Engineer: Which surface of the target does the binder cover?

Analyst: A patch of loops and neighbouring strands on a Rieske (2Fe-2S) protein from the Terrabacteria group, where charged side chains surround a stretch of cysteine, histidine and glycine. The structures and binding effects here are all inferred by computation, not observed.

Engineer: The target sequence is: MAEFITVAATSDVEEGAAKAFEVKGAEVAVARSGSALYAFSDICTHRHCNLSMGGEIDGTTIRCECHGSMFSMETGEVIEGPATEAIKTYGVREQDGQIQVEA

Our starting design, a 93-residue minibinder, is: VKRKYRVISEAEAMRRVQSMSQEEFIEFILSYDFEDPFDVFPLAWRRSEELDFEAVSRRIAREYVASQPPEIRRLAERHRDFLLRKWRRRKAA

Modelled complex:
């Protein structure tokens, strides 16, 4: 059953940054880029590196530091390998000064 | 580039490189076939606080990555470029 779970205050995720949170046992990254928030699995599908650890955000994409796989933060699709599998995405919103992930 | 004949895993390579000098590191990387050729720049990145990442990664690009299939070369070089930008920003700070 999906629900919105508060993970942080609005100010805790800065523009151009991603932070990881545990949501119902999963590692979920929340990133801010432009006017939008994105939530997605923090685990790169290539070799399980954490995307929030040194990952580079550019527009709606994030590049994993470990081997350079690039993913859409909007859809989770692989944009550039070596990863070949998409990452899971989650609903995310800002409400009442809080960042909330739908899980 | 001809490398010595043994295959090495990332885990074993990580253990071996921890205390190497820059020339020892380069010679080590160039002496093996890696199970995943995408691991060569991550290994250099691991040592980038102690070693000259620009010089090391340039040698690896010329002498290891250049001999890889075209798609591997392209992706690995893009990864090197990304890491090099990060290294230069870190050095400038």
């Amino acid at each position: 059953m999906a629900e919105f779970i508060t993970v942080a205050a609005t100010s805790d995720v800065e523009e151009g940054a991603a932070k990881a949170f545990e949501v119902k046992g999963a590692e979920v990254a929340v990133a801010r880029s432009g006017s939008a928030l994105y939530a997605f699995s923090d685990i790169c599908t290539h070799r399980h590196c954490n995307l929030s650890m040194g990952g580079e955000i550019d527009g709606t994409t994030i590049r994993c530091e470990c081997h350079g796989s690039m993913f859409s933060m909007e859809t989770g699709e692989v944009i550039e390998g070596p990863a070949t599998e998409a990452i899971k995405t989650y609903g995310v919103r800002e409400q009442d000064g809080q960042i909330q992930v739908e899980a | 580039v001809k490398r010595k004949y043994r295959v090495i895993s990332e885990a074993e390579a990580m253990r071996r490189v921890q205390s190497m000098s820059q020339e020892e590191f380069i010679e080590f990387i160039l002496s093996y076939d890696f199970e995943d050729p995408f691991d060569v720049f991550p290994l250099a990145w691991r040592r980038s606080e102690e070693l000259d990442f620009e010089a090391v990664s340039r040698r690896i690009a010329r002498e290891y990555v250049a001999s890889q299939p075209p798609e591997i070369r392209r992706l690995a070089e893009r990864h090197r470029d990304f890491l090099l930008r990060k290294w230069r920003r870190r050095k400038a700070a």

Each round edits the incumbent, the best binder so far. What does Asp39Gln/Phe82Glu do?

Analyst: The predicted effect is strongly negative, and the variant cannot be placed reliably. In the incumbent, Asp39 on helix 3 forms a salt bridge with target Arg47 and a hydrogen bond to target His67. Phe82 on helix 5 lies against target Glu56, Arg63 and Glu65. Glutamine gives up the charge pairing, while glutamate probably meets repulsion from the target's acids.

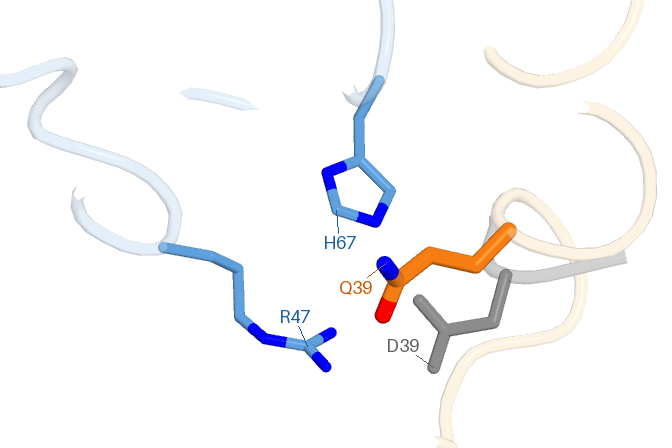
Asp39Gln near target Arg47 and His67, with the old side chain gray, the new one orange and target residues blue. The close-ups each come from a single predicted structure, whose polar contacts are dashed; the text goes by what most predictions agree on, which may be fewer bonds.

Engineer: What about Phe82Gln/Arg89Lys?

Analyst: It is far inferior by the score, with no dependable binding geometry. Glutamine lacks the broad face of Phe82. Lysine keeps the charge that Arg89 pairs with target Glu56, but has less reach. Either loss could matter.

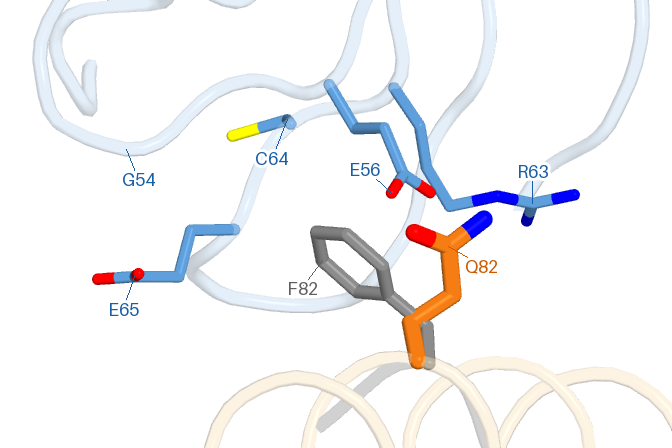
Phe82Gln beside target Glu56, Arg63 and Glu65.

Engineer: And Glu10Phe/Pro42Ala?

Analyst: The modelled interface improves, and this becomes the incumbent. Position 10 on helix 1 trades a salt bridge with target Arg47 for a glancing contact. Pro42 on helix 3 rested on target His67; alanine only grazes it and Cys66, while binder Phe38 now settles against His67. Removing proline may let the helix sit better, though neither edit is tested alone.

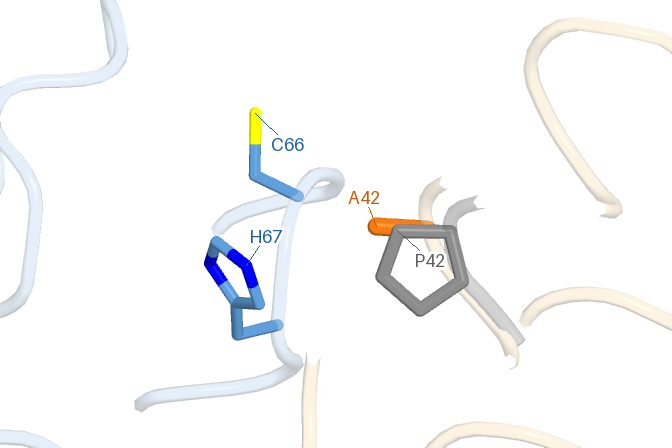
Pro42Ala beside target Cys66 and His67.

Engineer: How does Ala42Val/Trp45Arg/Arg78Lys/His79Val fare?

Analyst: It is expected to be a much weaker binder, and its placement is uncertain. Trp45 on helix 3 covers and hydrogen-bonds to target Glu65. His79 on helix 5 bonds to the backbone of target Glu65 and Cys66 and lies against His67 and Gly68. A valine side chain cannot make those bonds. The edits also disturb the light contact of Ala42 and the bridge from Arg78 to target Glu80, so blame is hard to assign.

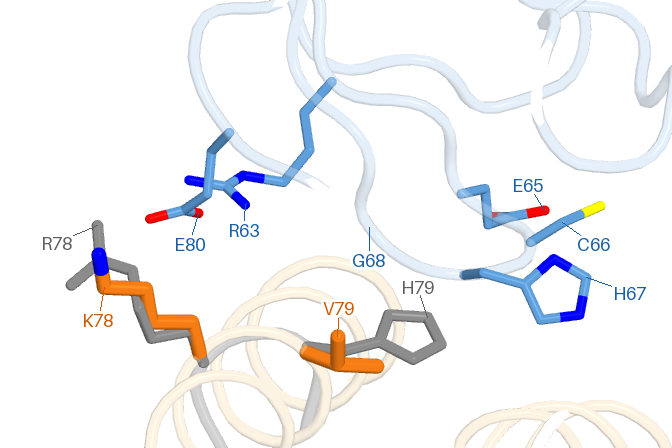
His79Val and Arg78Lys near target Glu65, Cys66, His67 and Glu80.

Engineer: What happens with Leu75Met/Arg78Leu/His79Trp/Phe82Tyr?

Analyst: The modelled interface deteriorates sharply, leaving no trustworthy arrangement. All these positions are on helix 5, where Leu75 nestles against target Glu80 and Gly81. Methionine there is more flexible, leucine at 78 cannot bond to Glu80, and the larger side chains at 79 and 82 may crowd the target.

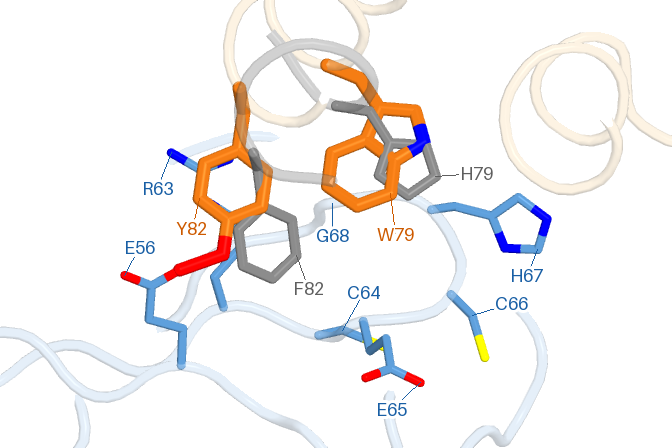
His79Trp and Phe82Tyr near target Glu56, Arg63, Glu65 and His67.

Engineer: And Arg74Ser/Leu75Phe/Phe82Met/Leu83Asn?

Analyst: By the score it is greatly inferior, and no convincing complex emerges. Serine cannot replace the salt bridge from Arg74 to target Glu80. Position 75 gains bulk, 82 loses its ring, and Leu83, which only skims target Glu65, turns polar. Together they may spoil the fit of helix 5.

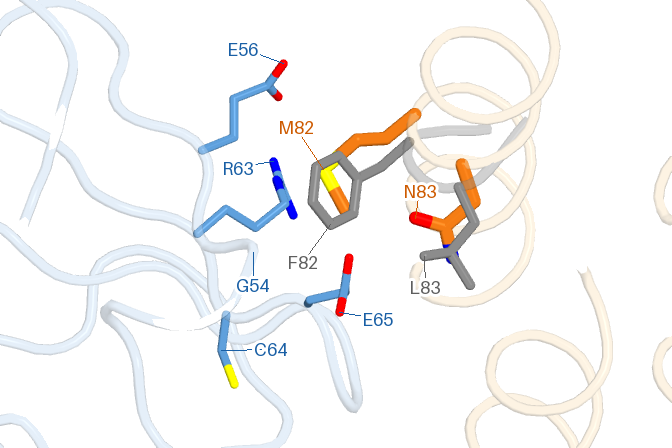
Phe82Met and Leu83Asn near target Glu56, Arg63 and Glu65.

Engineer: What is the result of Asp39Tyr/Phe82Asn?

Analyst: A much weaker binder is expected, with its position unresolved. Tyrosine offers target Arg47 no negative charge, and asparagine is probably too small to cover the target side chains under Phe82. Every replacement of Phe82 so far accompanies other edits, so its importance remains an inference.

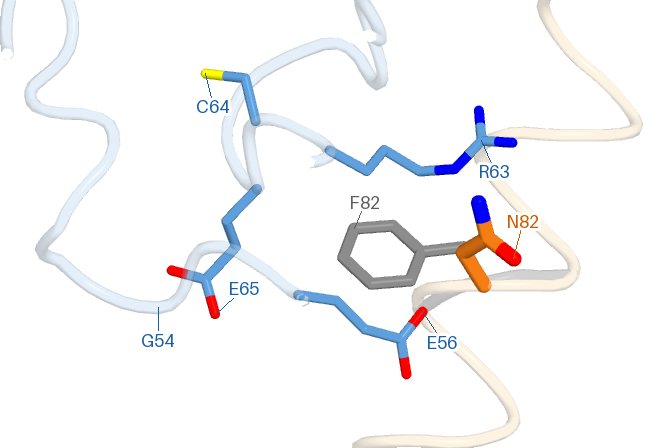
Phe82Asn beside target Glu56, Arg63 and Glu65.

Engineer: How about Ala42Gly/Arg78Gln/Arg85Gln/Arg89Tyr?

Analyst: The predicted effect is heavily negative, and the docking is unreliable. Arg85 and Arg89 on helix 5 both pair with target Glu56, and Arg78 with target Glu80. Neutralizing them all plausibly removes much of the attraction to this acidic surface, while glycine may loosen helix 3.

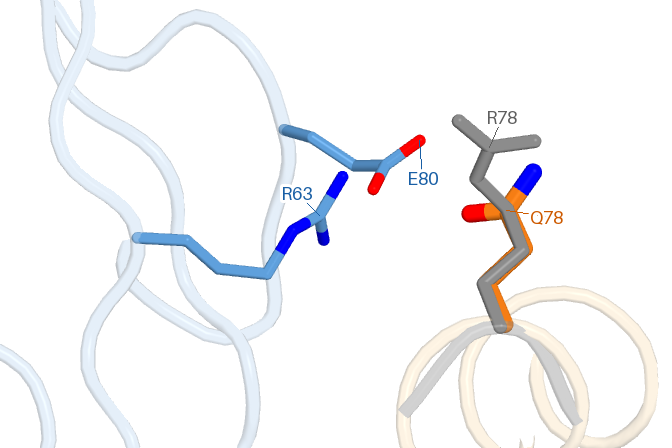
Arg78Gln near target Arg63 and Glu80.

Engineer: What does Asp39Trp/Lys86His do?

Analyst: The modelled interface deteriorates badly, with no settled orientation. Lys86 on helix 5 bonds to the backbone of target Gly54 and pairs with Glu65. Histidine, shorter and mostly neutral, is unlikely to do both. Tryptophan at 39 puts a bulky ring where an acid met target Arg47.

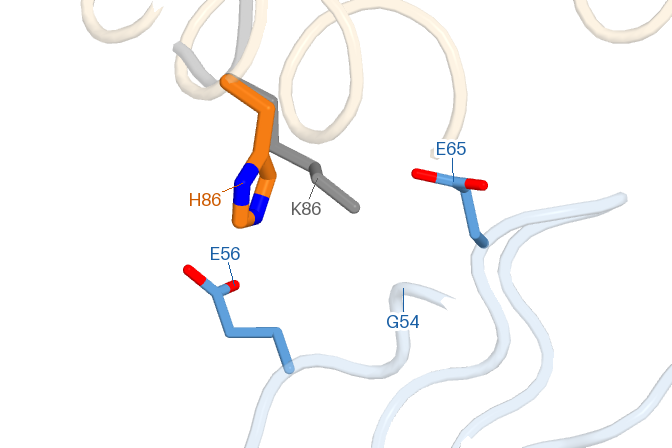
Lys86His near target Gly54, Glu56 and Glu65.

Engineer: And Ala55Val/Ile72Val/Arg78Asn/Asp81Glu?

Analyst: This is superior by the score and takes over as incumbent. Arg78 paired with target Glu80 but also sat near the positive charge of target Arg63. Asparagine stays against Glu80 and hydrogen-bonds to it, plausibly relieving that repulsion. Position 55 on helix 4 and positions 72 and 81 on helix 5 have no lasting target contact before or after, but could contribute indirectly.

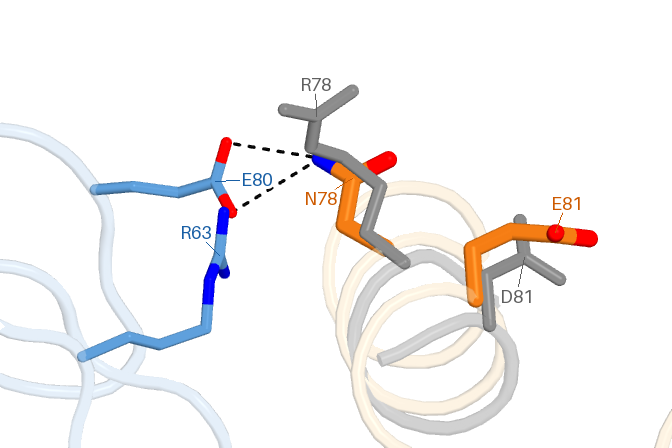
Arg78Asn and Asp81Glu near target Arg63 and Glu80.

Engineer: What follows from Asn78Arg/His79Gln?

Analyst: It is expected to be a weaker binder. Arginine restores both the bridge to target Glu80 and the unfavorable proximity to Arg63. Glutamine at 79 keeps the backbone bond to target Cys66 and the contact with His67, but loses those with Glu65 and Gly68. Binder Phe82 gains contact with target Cys64, apparently too little to compensate.

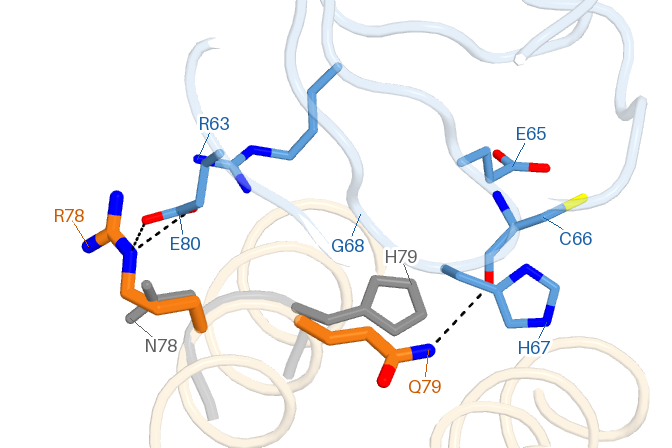
His79Gln and Asn78Arg near target Arg63, Cys66, His67 and Glu80.

Engineer: How does Asp39Leu/Arg74Tyr compare?

Analyst: It comes out far inferior by the score. Leucine loses the bridge to target Arg47 and merely brushes His67, where aspartate made a hydrogen bond. Tyrosine at 74 loses the bridge to target Glu80 and finds no stable partner. Binder Asp36 leans more closely on Arg47, but the lost charge pairs probably outweigh that.

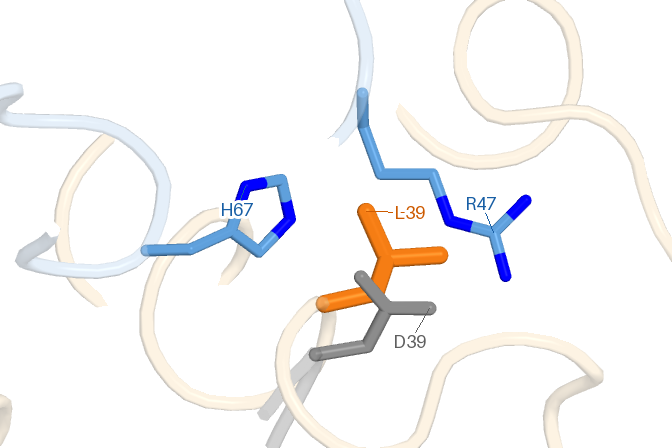
Asp39Leu beside target Arg47 and His67.

Engineer: What about Phe10Tyr/Ala42Leu?

Analyst: The predicted effect is positive, making this the new incumbent. Leucine fits against target Cys66, which alanine scarcely reached, and a nonpolar side chain suits that sulfur-containing neighbour. Tyrosine at 10 only grazes target Arg47, as phenylalanine did. The contacts therefore point to Leu42, though the edits are not separated.

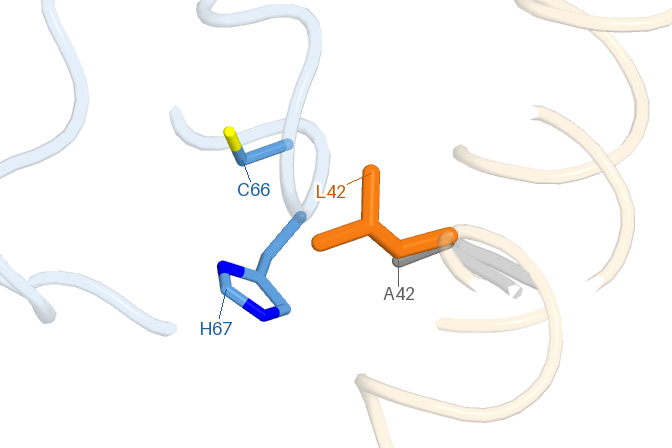
Ala42Leu beside target Cys66 and His67.

Engineer: And Asp36Leu/Arg89Gly?

Analyst: The modelled interface deteriorates severely, and the binder has no clear placement. Asp36, in a binder loop, hydrogen-bonds to target His46 and pairs with Arg47; leucine can do neither. Glycine removes the bridge from position 89 to target Glu56 and may fray helix 5.

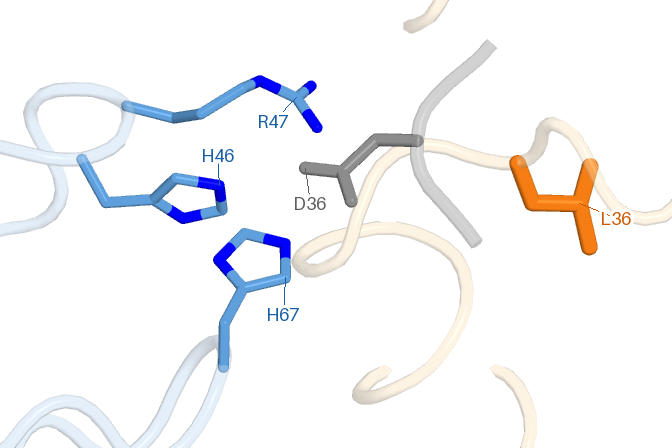
Asp36Leu near target His46, Arg47 and His67.

Engineer: What comes of Asn78Glu/Lys86Arg?

Analyst: We expect a far weaker binder, whose geometry is in doubt. Glutamate at 78 would face target Glu80, likely replacing a hydrogen bond with repulsion. Arginine keeps the charge at 86, but its broader tip may not fit between target Gly54 and Glu65.

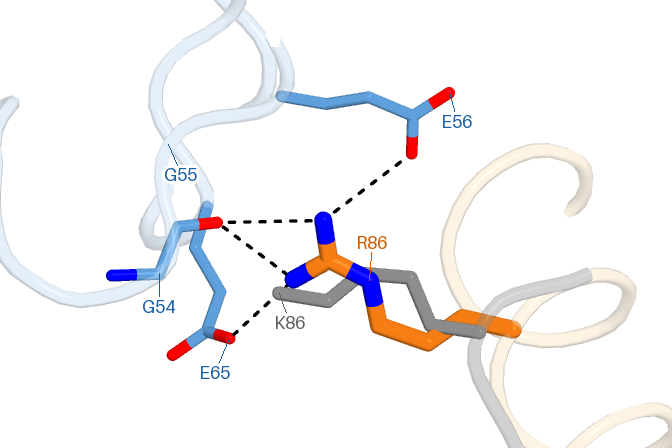
Lys86Arg near target Gly54, Glu56 and Glu65.

Engineer: How does Phe38Met/Arg85Leu/Lys86Gln/Arg89Glu turn out?

Analyst: The predicted effect is strongly negative. Methionine at 38 on helix 3 still lies against target His67 and Pro82. However, positions 85 and 89 let go of target Glu56, and Gln86 only skims it, abandoning Gly54 and Glu65. The binder shifts: Asp36 loses its bond to target His46, and Arg74 and Leu75 lose target Glu80. The basic cluster may help hold the whole binder in register.

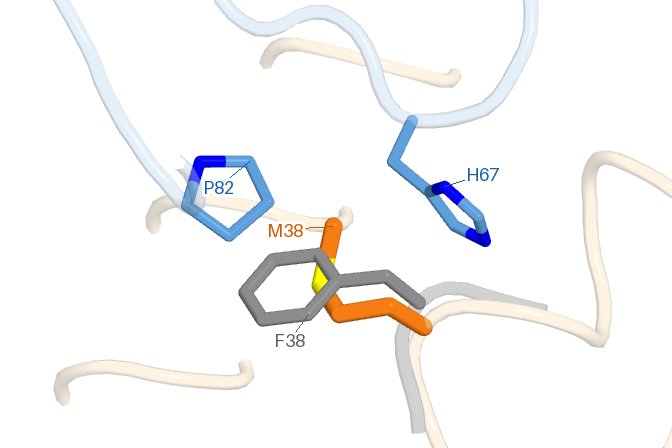
Phe38Met beside target His67 and Pro82.

Engineer: And Phe38Ile/Arg85Ile?

Analyst: That is inferior by the score. Ile38 retains contact with target His67 and Pro82, but Ile85 loses the bridge to target Glu56. Binder Leu75 now meets target Pro82 and binder Lys86 meets Glu56, yet the same links to His46 and Glu80 disappear as in the previous round. Both variants change 38 and 85, so either position could underlie those losses.

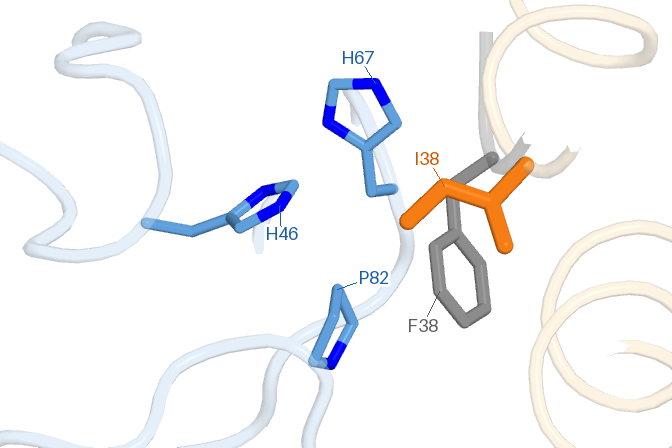
Phe38Ile near target His46, His67 and Pro82.

Engineer: Which design is best overall?

Analyst: The incumbent from round 13, carrying Glu10Tyr/Pro42Leu/Ala55Val/Ile72Val/Arg78Asn/Asp81Glu relative to the start. It is expected to be a much stronger binder than the starting design, and its interface is predicted with confidence.

Its sequence is: VKRKYRVISYAEAMRRVQSMSQEEFIEFILSYDFEDPFDVFLLAWRRSEELDFEVVSRRIAREYVASQPPEVRRLAENHREFLLRKWRRRKAA

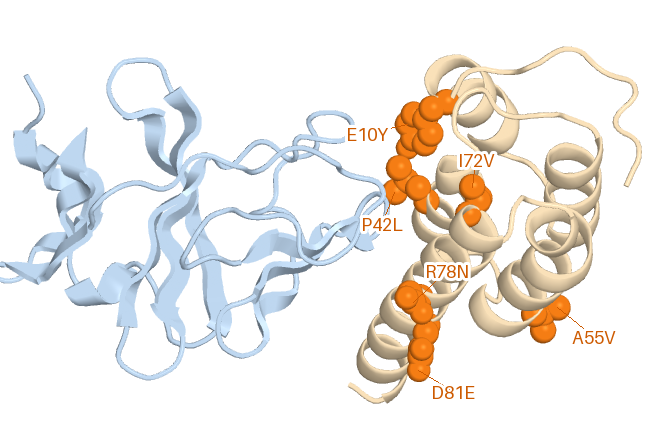
The final complex, with the target pale blue, the binder pale orange and side chains that differ from the start as orange spheres.

Engineer: So what does this target want from a binder?

Analyst: The predictions favor matched charges around a close-fitting centre. On one side, binder Asp36 and Asp39 supply acids for target Arg47 and hydrogen bonds to His46 and His67. On helix 5, Arg85 and Arg89 meet target Glu56, Lys86 meets Glu65 and the Gly54 backbone, and Arg74 meets Glu80. Position 78 does best with neutral asparagine, which bonds to target Glu80 without bringing a positive charge near Arg63.

In the centre, they favor binder His79 for bonding to the target backbone, aromatic rings at 38, 45 and 82, and leucines at 42 and 75, against target Cys66 and Gly81 respectively. The changes to avoid are stripping the acids from 36 and 39, neutralizing the basic cluster, placing an acid opposite a target glutamate, and reshaping His79 or Phe82. Since every round combines edits, these preferences are firmer for groups of positions than for any single residue.